Researcher: The target is an HPt domain-containing protein from an unclassified Sulfurovum.

Target sequence: MQKLIDETEAKAYVFLKEFGFEEDEIVPIVAKGKRDLETTLKNLEQMLSRPEAYSHDQADSILHALKGLLAQMGNKEKAEETEALREHPDRQKMLAWLERSRL

Starting nanobody, numbered sequentially along the chain: EVQLVESGGGLVQAGGSLRLSCVASGIILNDFLQAWYRQPPGNERDWVATILSDREKYADSVKGRFTVSRDNAKNTLYLQMNSLEPEDTATYYCWDTLYDIWGQGTLVTVSS

Structure prediction before any mutation:
């Protein structure tokens, strides 16, 4: 989702500077993080697309990966939202979260 | 339960060395961003070192003296501290970005 990806990119530039990285080092880190985030969000979307394709274990794994990517790029709020989804797994809540992240 | 436990602190003379450990349980440290911070007595917590994949970054005050590393098999983050100075006296904390959690800290005291 472009909204979440753009928000996370902006946060990553500020966040990574706190850890000693210079802007020329941050650019490739963020580029990789954006691509990984895009891929992981698409995997979540595909897994949630039909009820019969839903797997609790796969959703948990994807949400864990999303949390890591979001947290590493400094989007703490969104990372915590994915953890909350893992604590009480519900396909419909995950879909709603994903839809909010696309807009 | 997710936990970070620091150890390896103690009293050391200036010029000495210590190796701090941070053992993680309930999470896998893997390739996520971790950092060491320190809090000198009566002062704010300061960033010391970062590890992200194969990238390491250091505060200017510790460059060349401290080395951060991670042993994924032991799920442990390390801080090797050489050429210690009295100004390095602090409680040292490890931090993990995935869960935004801190350990309890381990005290390092460097005497002159």
């Amino acid at each position: 989702m472009q909204k979440l990806i753009d928000e996370t990119e902006a946060k990553a530039y500020v966040f990574l500077k706190e850890f000693g990285f210079e802007e020329d080092e941050i650019v490739p880190i963020v580029a990789k993080g954006k691509r990984d985030l895009e891929t992981t969000l698409k995997n979540l979307e595909q897994m949630l697309s039909r009820p019969e394709a839903y797997s609790h274990d796969q959703a948990d794994s994807i949400l864990h990966a999303l949390k890591g990517l979001l947290a590493q790029m400094g989007n703490k709020e969104k990372a915590e939202e994915t953890e909350a989804l893992r604590e009480h797994p519900d396909r419909q809540k995950m879909l709603a979260w994903l839809e909010r992240s696309r807009l | 339960e997710v936990q970070l436990v620091e150890s390896g602190g103690g009293l050391v003379q200036a010029g000495g060395s210590l190796r701090l450990s941070c053992v993680a349980s309930g999470i896998i440290l893997n390739d996520f961003l971790q950092a060491w911070y320190r809090q000198p007595p009566g002062n704010e917590r300061d960033w010391v070192a970062t590890i992200l994949s194969d990238r390491e970054k250091y505060a200017d005050s510790v460059k060349g003296r401290f080395t951060v590393s991670r042993d994924n098999a032991k799920n442990t983050l390390y801080l090797q501290m050489n050429s210690l100075e009295p100004e390095d006296t602090a409680t040292y904390y490890c931090w993990d970005t995935l869960y935004d959690i801190w350990g309890q800290g381990t005290l390092v005291t460097v005497s002159s």

Modeller: Every structure and outcome here is computed, and none is measured.

Researcher: Are L33F, K57T and L98F together likely to reinforce the interaction?

Modeller: No, it is predicted to stay much as it is, so we keep the starting baseline. In CDR1, F33 adds target F15 to the F19 contact. In CDR2, T57 trades a salt bridge with target E25 for a hydrogen bond to the F19 backbone, which binder T50 loses. In CDR3, F98 shifts from target K67 to H64 and G68. Gains and losses may cancel.

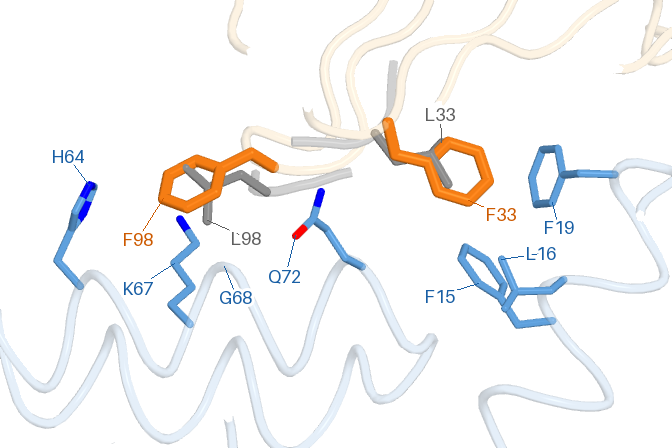
L33F and L98F near target F15, F19, H64 and G68, with old side chains gray, new ones orange and target residues blue. Here and below, any dashes link polar atoms that lie close in one sampled model; some don't hold up in repeat predictions, and the text doesn't count them.

Researcher: In what direction, if any, would T97N with L98M move binding?

Modeller: Upward, by prediction, making this the baseline. N97 keeps the hydrogen bond to the target's A71 backbone, touches F15 and hydrogen-bonds to K76, while binder D100 loses its salt bridge there. Flexible M98 spreads from target K67 onto H64 and G68. Either mutation could be responsible.

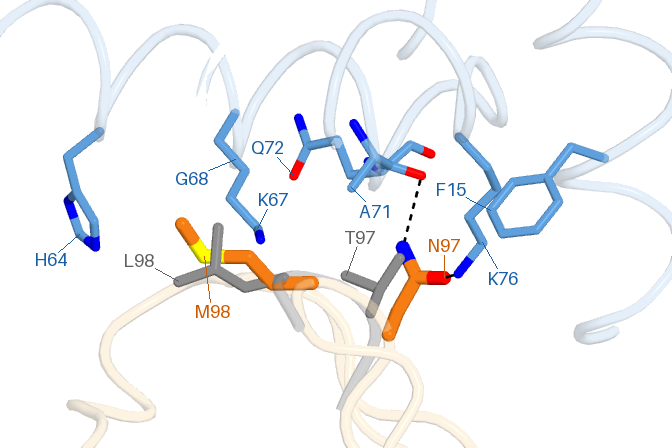
T97N and L98M beside target H64, K67, A71 and K76.

Researcher: Does the nanobody bind better with R55H?

Modeller: No, predicted binding is about the same, and the baseline stands. Both side chains at this CDR2 position rest against target F21 and I29, suggesting that arginine's charge matters little.

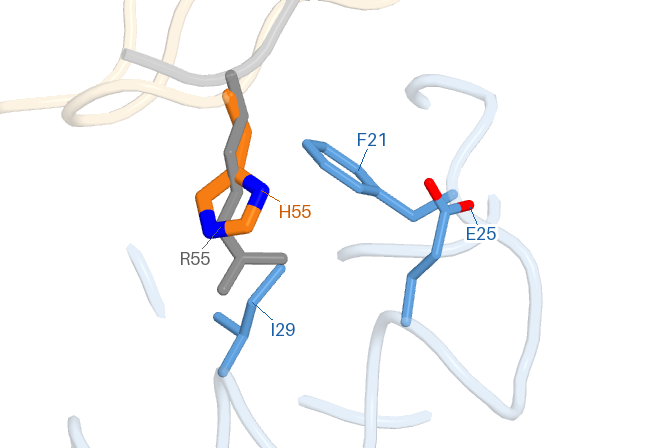
R55H beside target F21 and I29.

Researcher: Would a mutant with F32G and N97V lose its grip?

Modeller: No, its modelled grip holds steady, so neither is adopted. Removing the CDR1 ring gives up contact with target G68. V97 replaces hydrogen bonds with packing against target F15, A71 and Q72, and binder D100 regains its salt bridge to target K76, perhaps compensating.

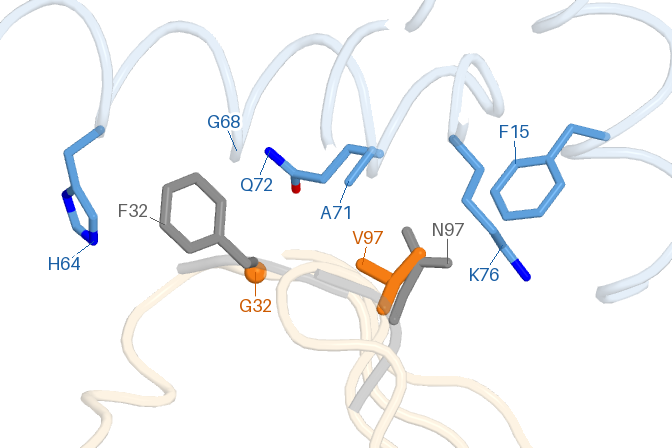
F32G and N97V near target F15, G68, A71 and K76.

Researcher: What's the binding outcome of N97F?

Modeller: A large predicted reduction, so N97 stays. The mutant has no reliable docked position from which to read contacts. Threonine, asparagine and valine all fit here, so the ring is probably too bulky.

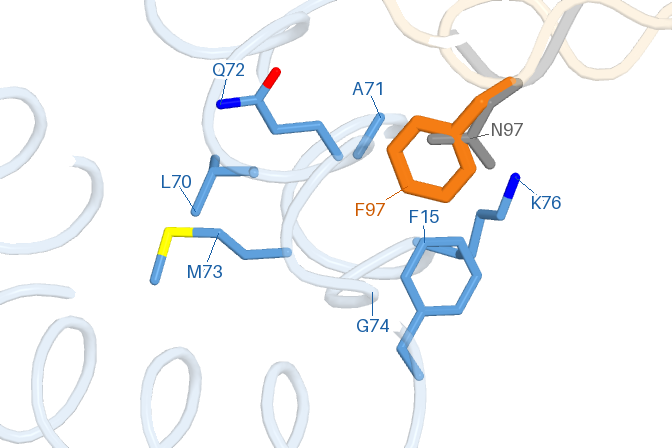
N97F laid onto the earlier design's pose, near target A71, Q72 and K76.

Researcher: Is K57T alone likely to reinforce the interaction?

Modeller: Yes, likely reinforced, and it joins the baseline. Threonine gives up the salt bridge to target E25, stays against G20 and F21, and hydrogen-bonds to the F19 backbone. A short side chain bonding close to that loop may be worth more than a flexible lysine's ion pair.

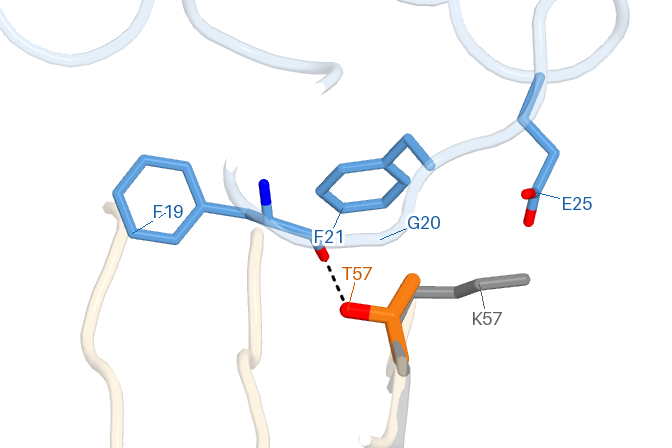
K57T beside target F19, G20, F21 and E25.

Researcher: Which way would F32G, R55L and M98E move binding?

Modeller: Downward, in the prediction, so they are dropped. G32 loses target G68, while L55 preserves the F21 and I29 contacts. E98 touches target K67 and A71 but leaves H64 and G68, and forms no salt bridge. That lost coverage is a plausible cause, though it isn't isolated.

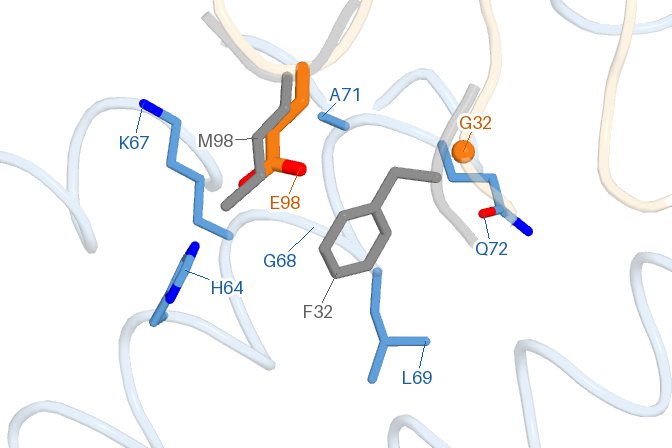
M98E and F32G near target H64, K67, G68 and A71.

Researcher: Does it bind better with L33F, R55L and M98F?

Modeller: No, computed binding is about the same, leaving the baseline in place. F33 extends from target F19 to F15, L16 and Q72, while L55 and F98 keep their predecessors' partners. Binder N97 gains a hydrogen bond to the target's Q72 backbone but leaves F15, and binder Y99 leaves target K67.

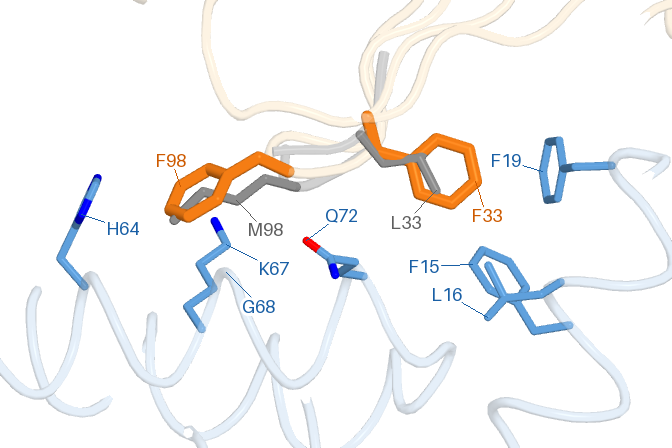
L33F and M98F near target F15, L16, F19, H64 and K67.

Researcher: Would F32K, L33Q and R55Y loosen its grip?

Modeller: Yes, the predicted grip loosens sharply, and all are discarded. K32 loses target G68, and Q33 leaves F19 for F15, while Y55 still covers F21 and I29. A polar amide probably suits that aromatic patch poorly, though the other mutations may contribute.

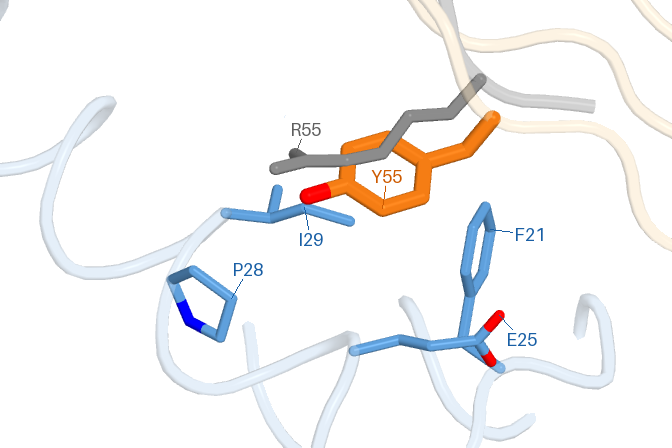
R55Y beside target F21, P28 and I29.

Researcher: What's the outcome of L33F, E56L and M98F?

Modeller: A predicted improvement, and the new baseline. F33 again covers target F15, L16, F19 and Q72. F98 lies against target H64, K67 and G68, now with a backbone hydrogen bond to K67, while binder F32 leaves G68. Position 56 in CDR2 has no lasting contact before or after, so contacts explain little of why these rings fare better with E56L than with R55L.

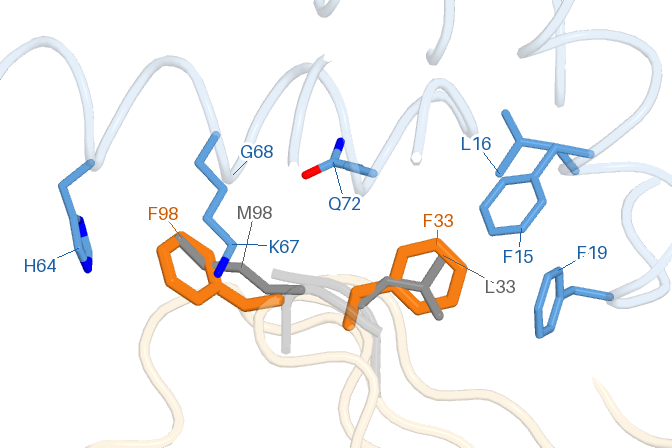
L33F and M98F near target F15, F19, K67, G68 and Q72.

Researcher: Are F33L, R55L and F98E likely to reinforce the interaction?

Modeller: No, it is likely undermined, and badly, so the baseline stands. L33 retains only target F19. E98 hydrogen-bonds to target H64 and touches K67 and G68, but loses the backbone bond to K67. L55 keeps the same partners, so I suspect the loss of the rings.

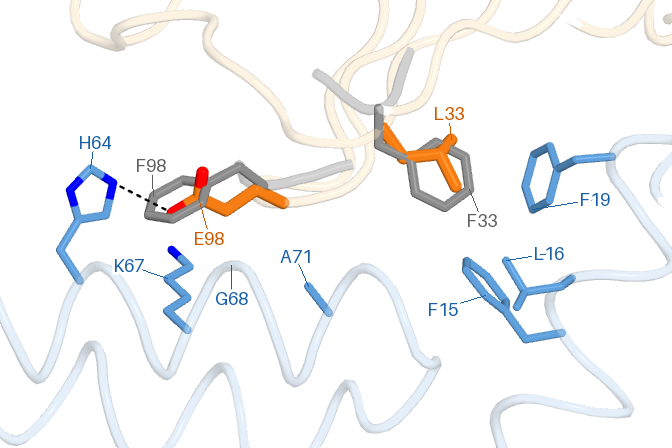
F33L and F98E near target F15, F19, H64 and K67.

Researcher: In what direction would Q34H move binding?

Modeller: Neither way; predicted binding stays put, as does the baseline. Neither residue at this CDR1 position makes lasting contact with the target.

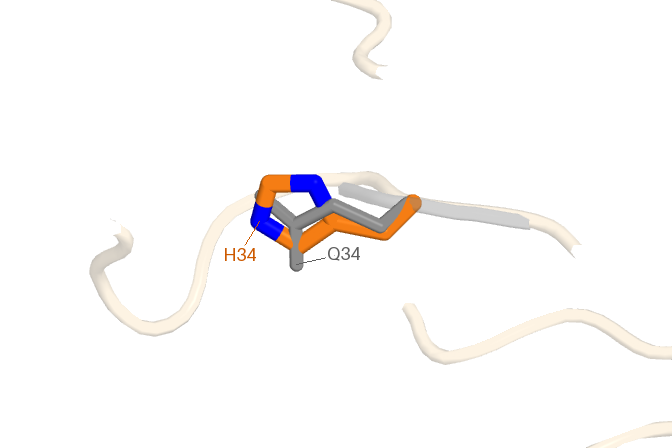
Q34H, with no target residue close enough to draw.

Researcher: Does it bind better with T50V, L52H and T57Y?

Modeller: No, it is predicted to bind worse, so these CDR2 mutations are dropped. V50 still touches target F19. H52 gains a hydrogen bond to the target's Q72 backbone but leaves F21. Y57 reaches target E25 and I29, giving up G20 and the F19 backbone bond. Together they may spoil the close fit around that loop.

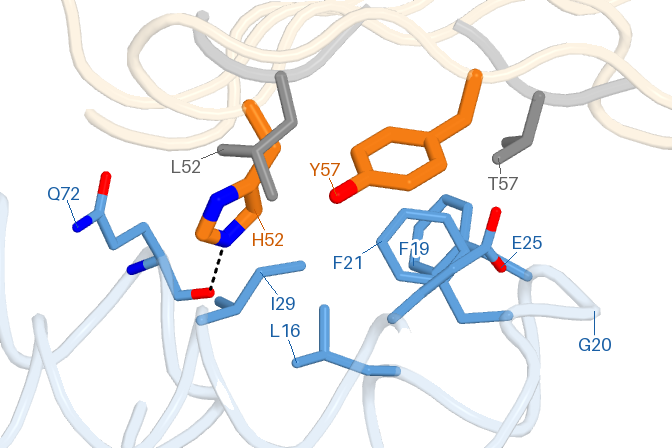
L52H and T57Y near target F19, G20, F21, E25 and Q72.

Researcher: Would a mutant with L52T, F98H and D100A lose its grip?

Modeller: Yes, its computed grip is far looser, and it is set aside. No dependable pose emerges. In the baseline, L52 touches target F21 and Q72, F98 covers H64, K67 and G68, and D100 pairs with K76 while sitting near like-charged E80. I can't tell which change matters most.

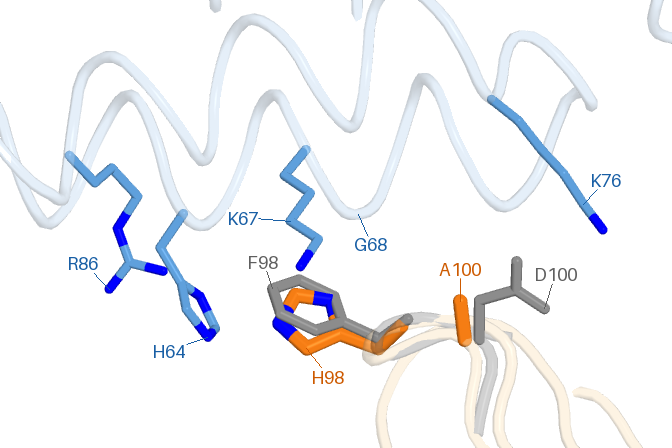
F98H and D100A laid onto the earlier design's pose, near target H64, K67 and K76.

Researcher: What's the outcome of F33G, W95F and F98L?

Modeller: A large predicted reduction, so none is kept. G33 only grazes target F19, and L98 retains just K67. In CDR3, F95 still meets target F19, while N97 loses its bond to the Q72 backbone. Shrinking these side chains together probably leaves too little surface buried.

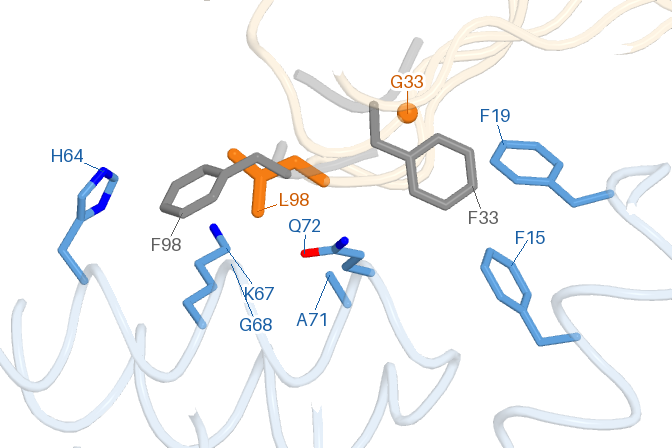
F33G and F98L near target F15, F19, H64 and K67.

Researcher: Are F32G, Q34H and R55L likely to reinforce the interaction?

Modeller: Yes, likely reinforced, and they enter the baseline. Positions 32 and 34 have no lasting contact before or after. L55 keeps target F21 and I29, a natural match for leucine, and binder T50 regains its hydrogen bond to the target's F19 backbone. Each mutation has appeared before without a gain, so the benefit may depend on the combination or the background.

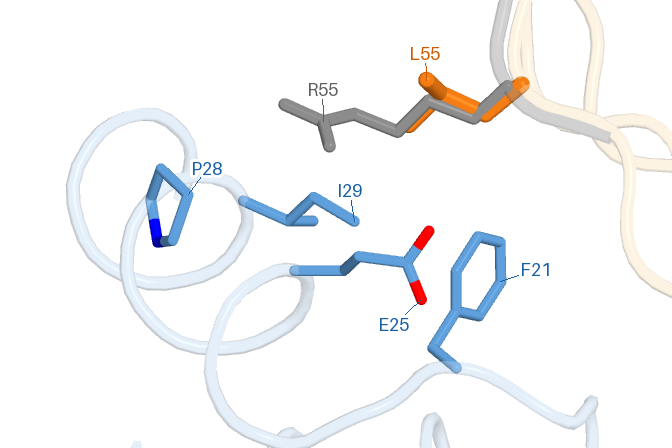
R55L beside target F21, P28 and I29.

Researcher: Which design is best overall?

Modeller: This last one, with a confidently modelled interface and far better predicted binding than the start. It carries F32G, L33F, Q34H, R55L, E56L, K57T, T97N and L98F.

Final sequence: EVQLVESGGGLVQAGGSLRLSCVASGIILNDGFHAWYRQPPGNERDWVATILSDLLTYADSVKGRFTVSRDNAKNTLYLQMNSLEPEDTATYYCWDNFYDIWGQGTLVTVSS

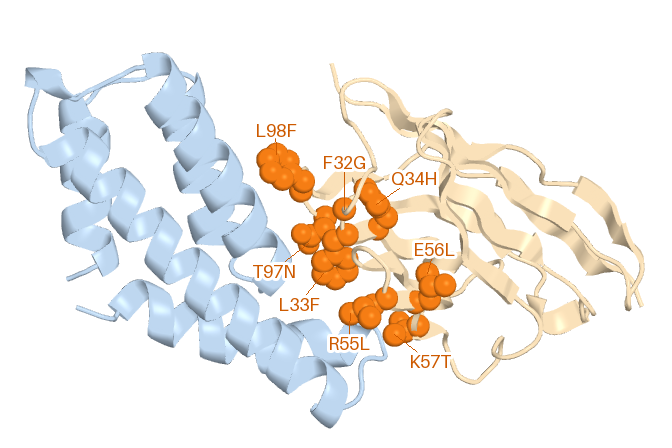
The final complex, with the target pale blue, the binder pale orange and side chains that differ from the start as orange spheres.

Researcher: What does this target want from a binder?

Modeller: The predictions favor hydrophobic cover around target F19, supplied by binder F33, A35, W47 and W95, with leucines at 52 and 55 against target F21 and I29, although 55 is tolerant. They favor small hydroxyl side chains at binder 50 and 57, bonding to the target's F19 backbone. In CDR3, they favor a compact residue at 97, such as asparagine bonding to the backbone of target A71 and Q72, and a broad nonpolar one at 98 across target H64, K67 and G68.

They argue against a bulky ring at binder 97. Less certainly, since these came in combinations, they disfavor glycine or glutamine at 33, glutamate at 98, and replacing the 50, 52 and 57 set with valine, histidine and tyrosine.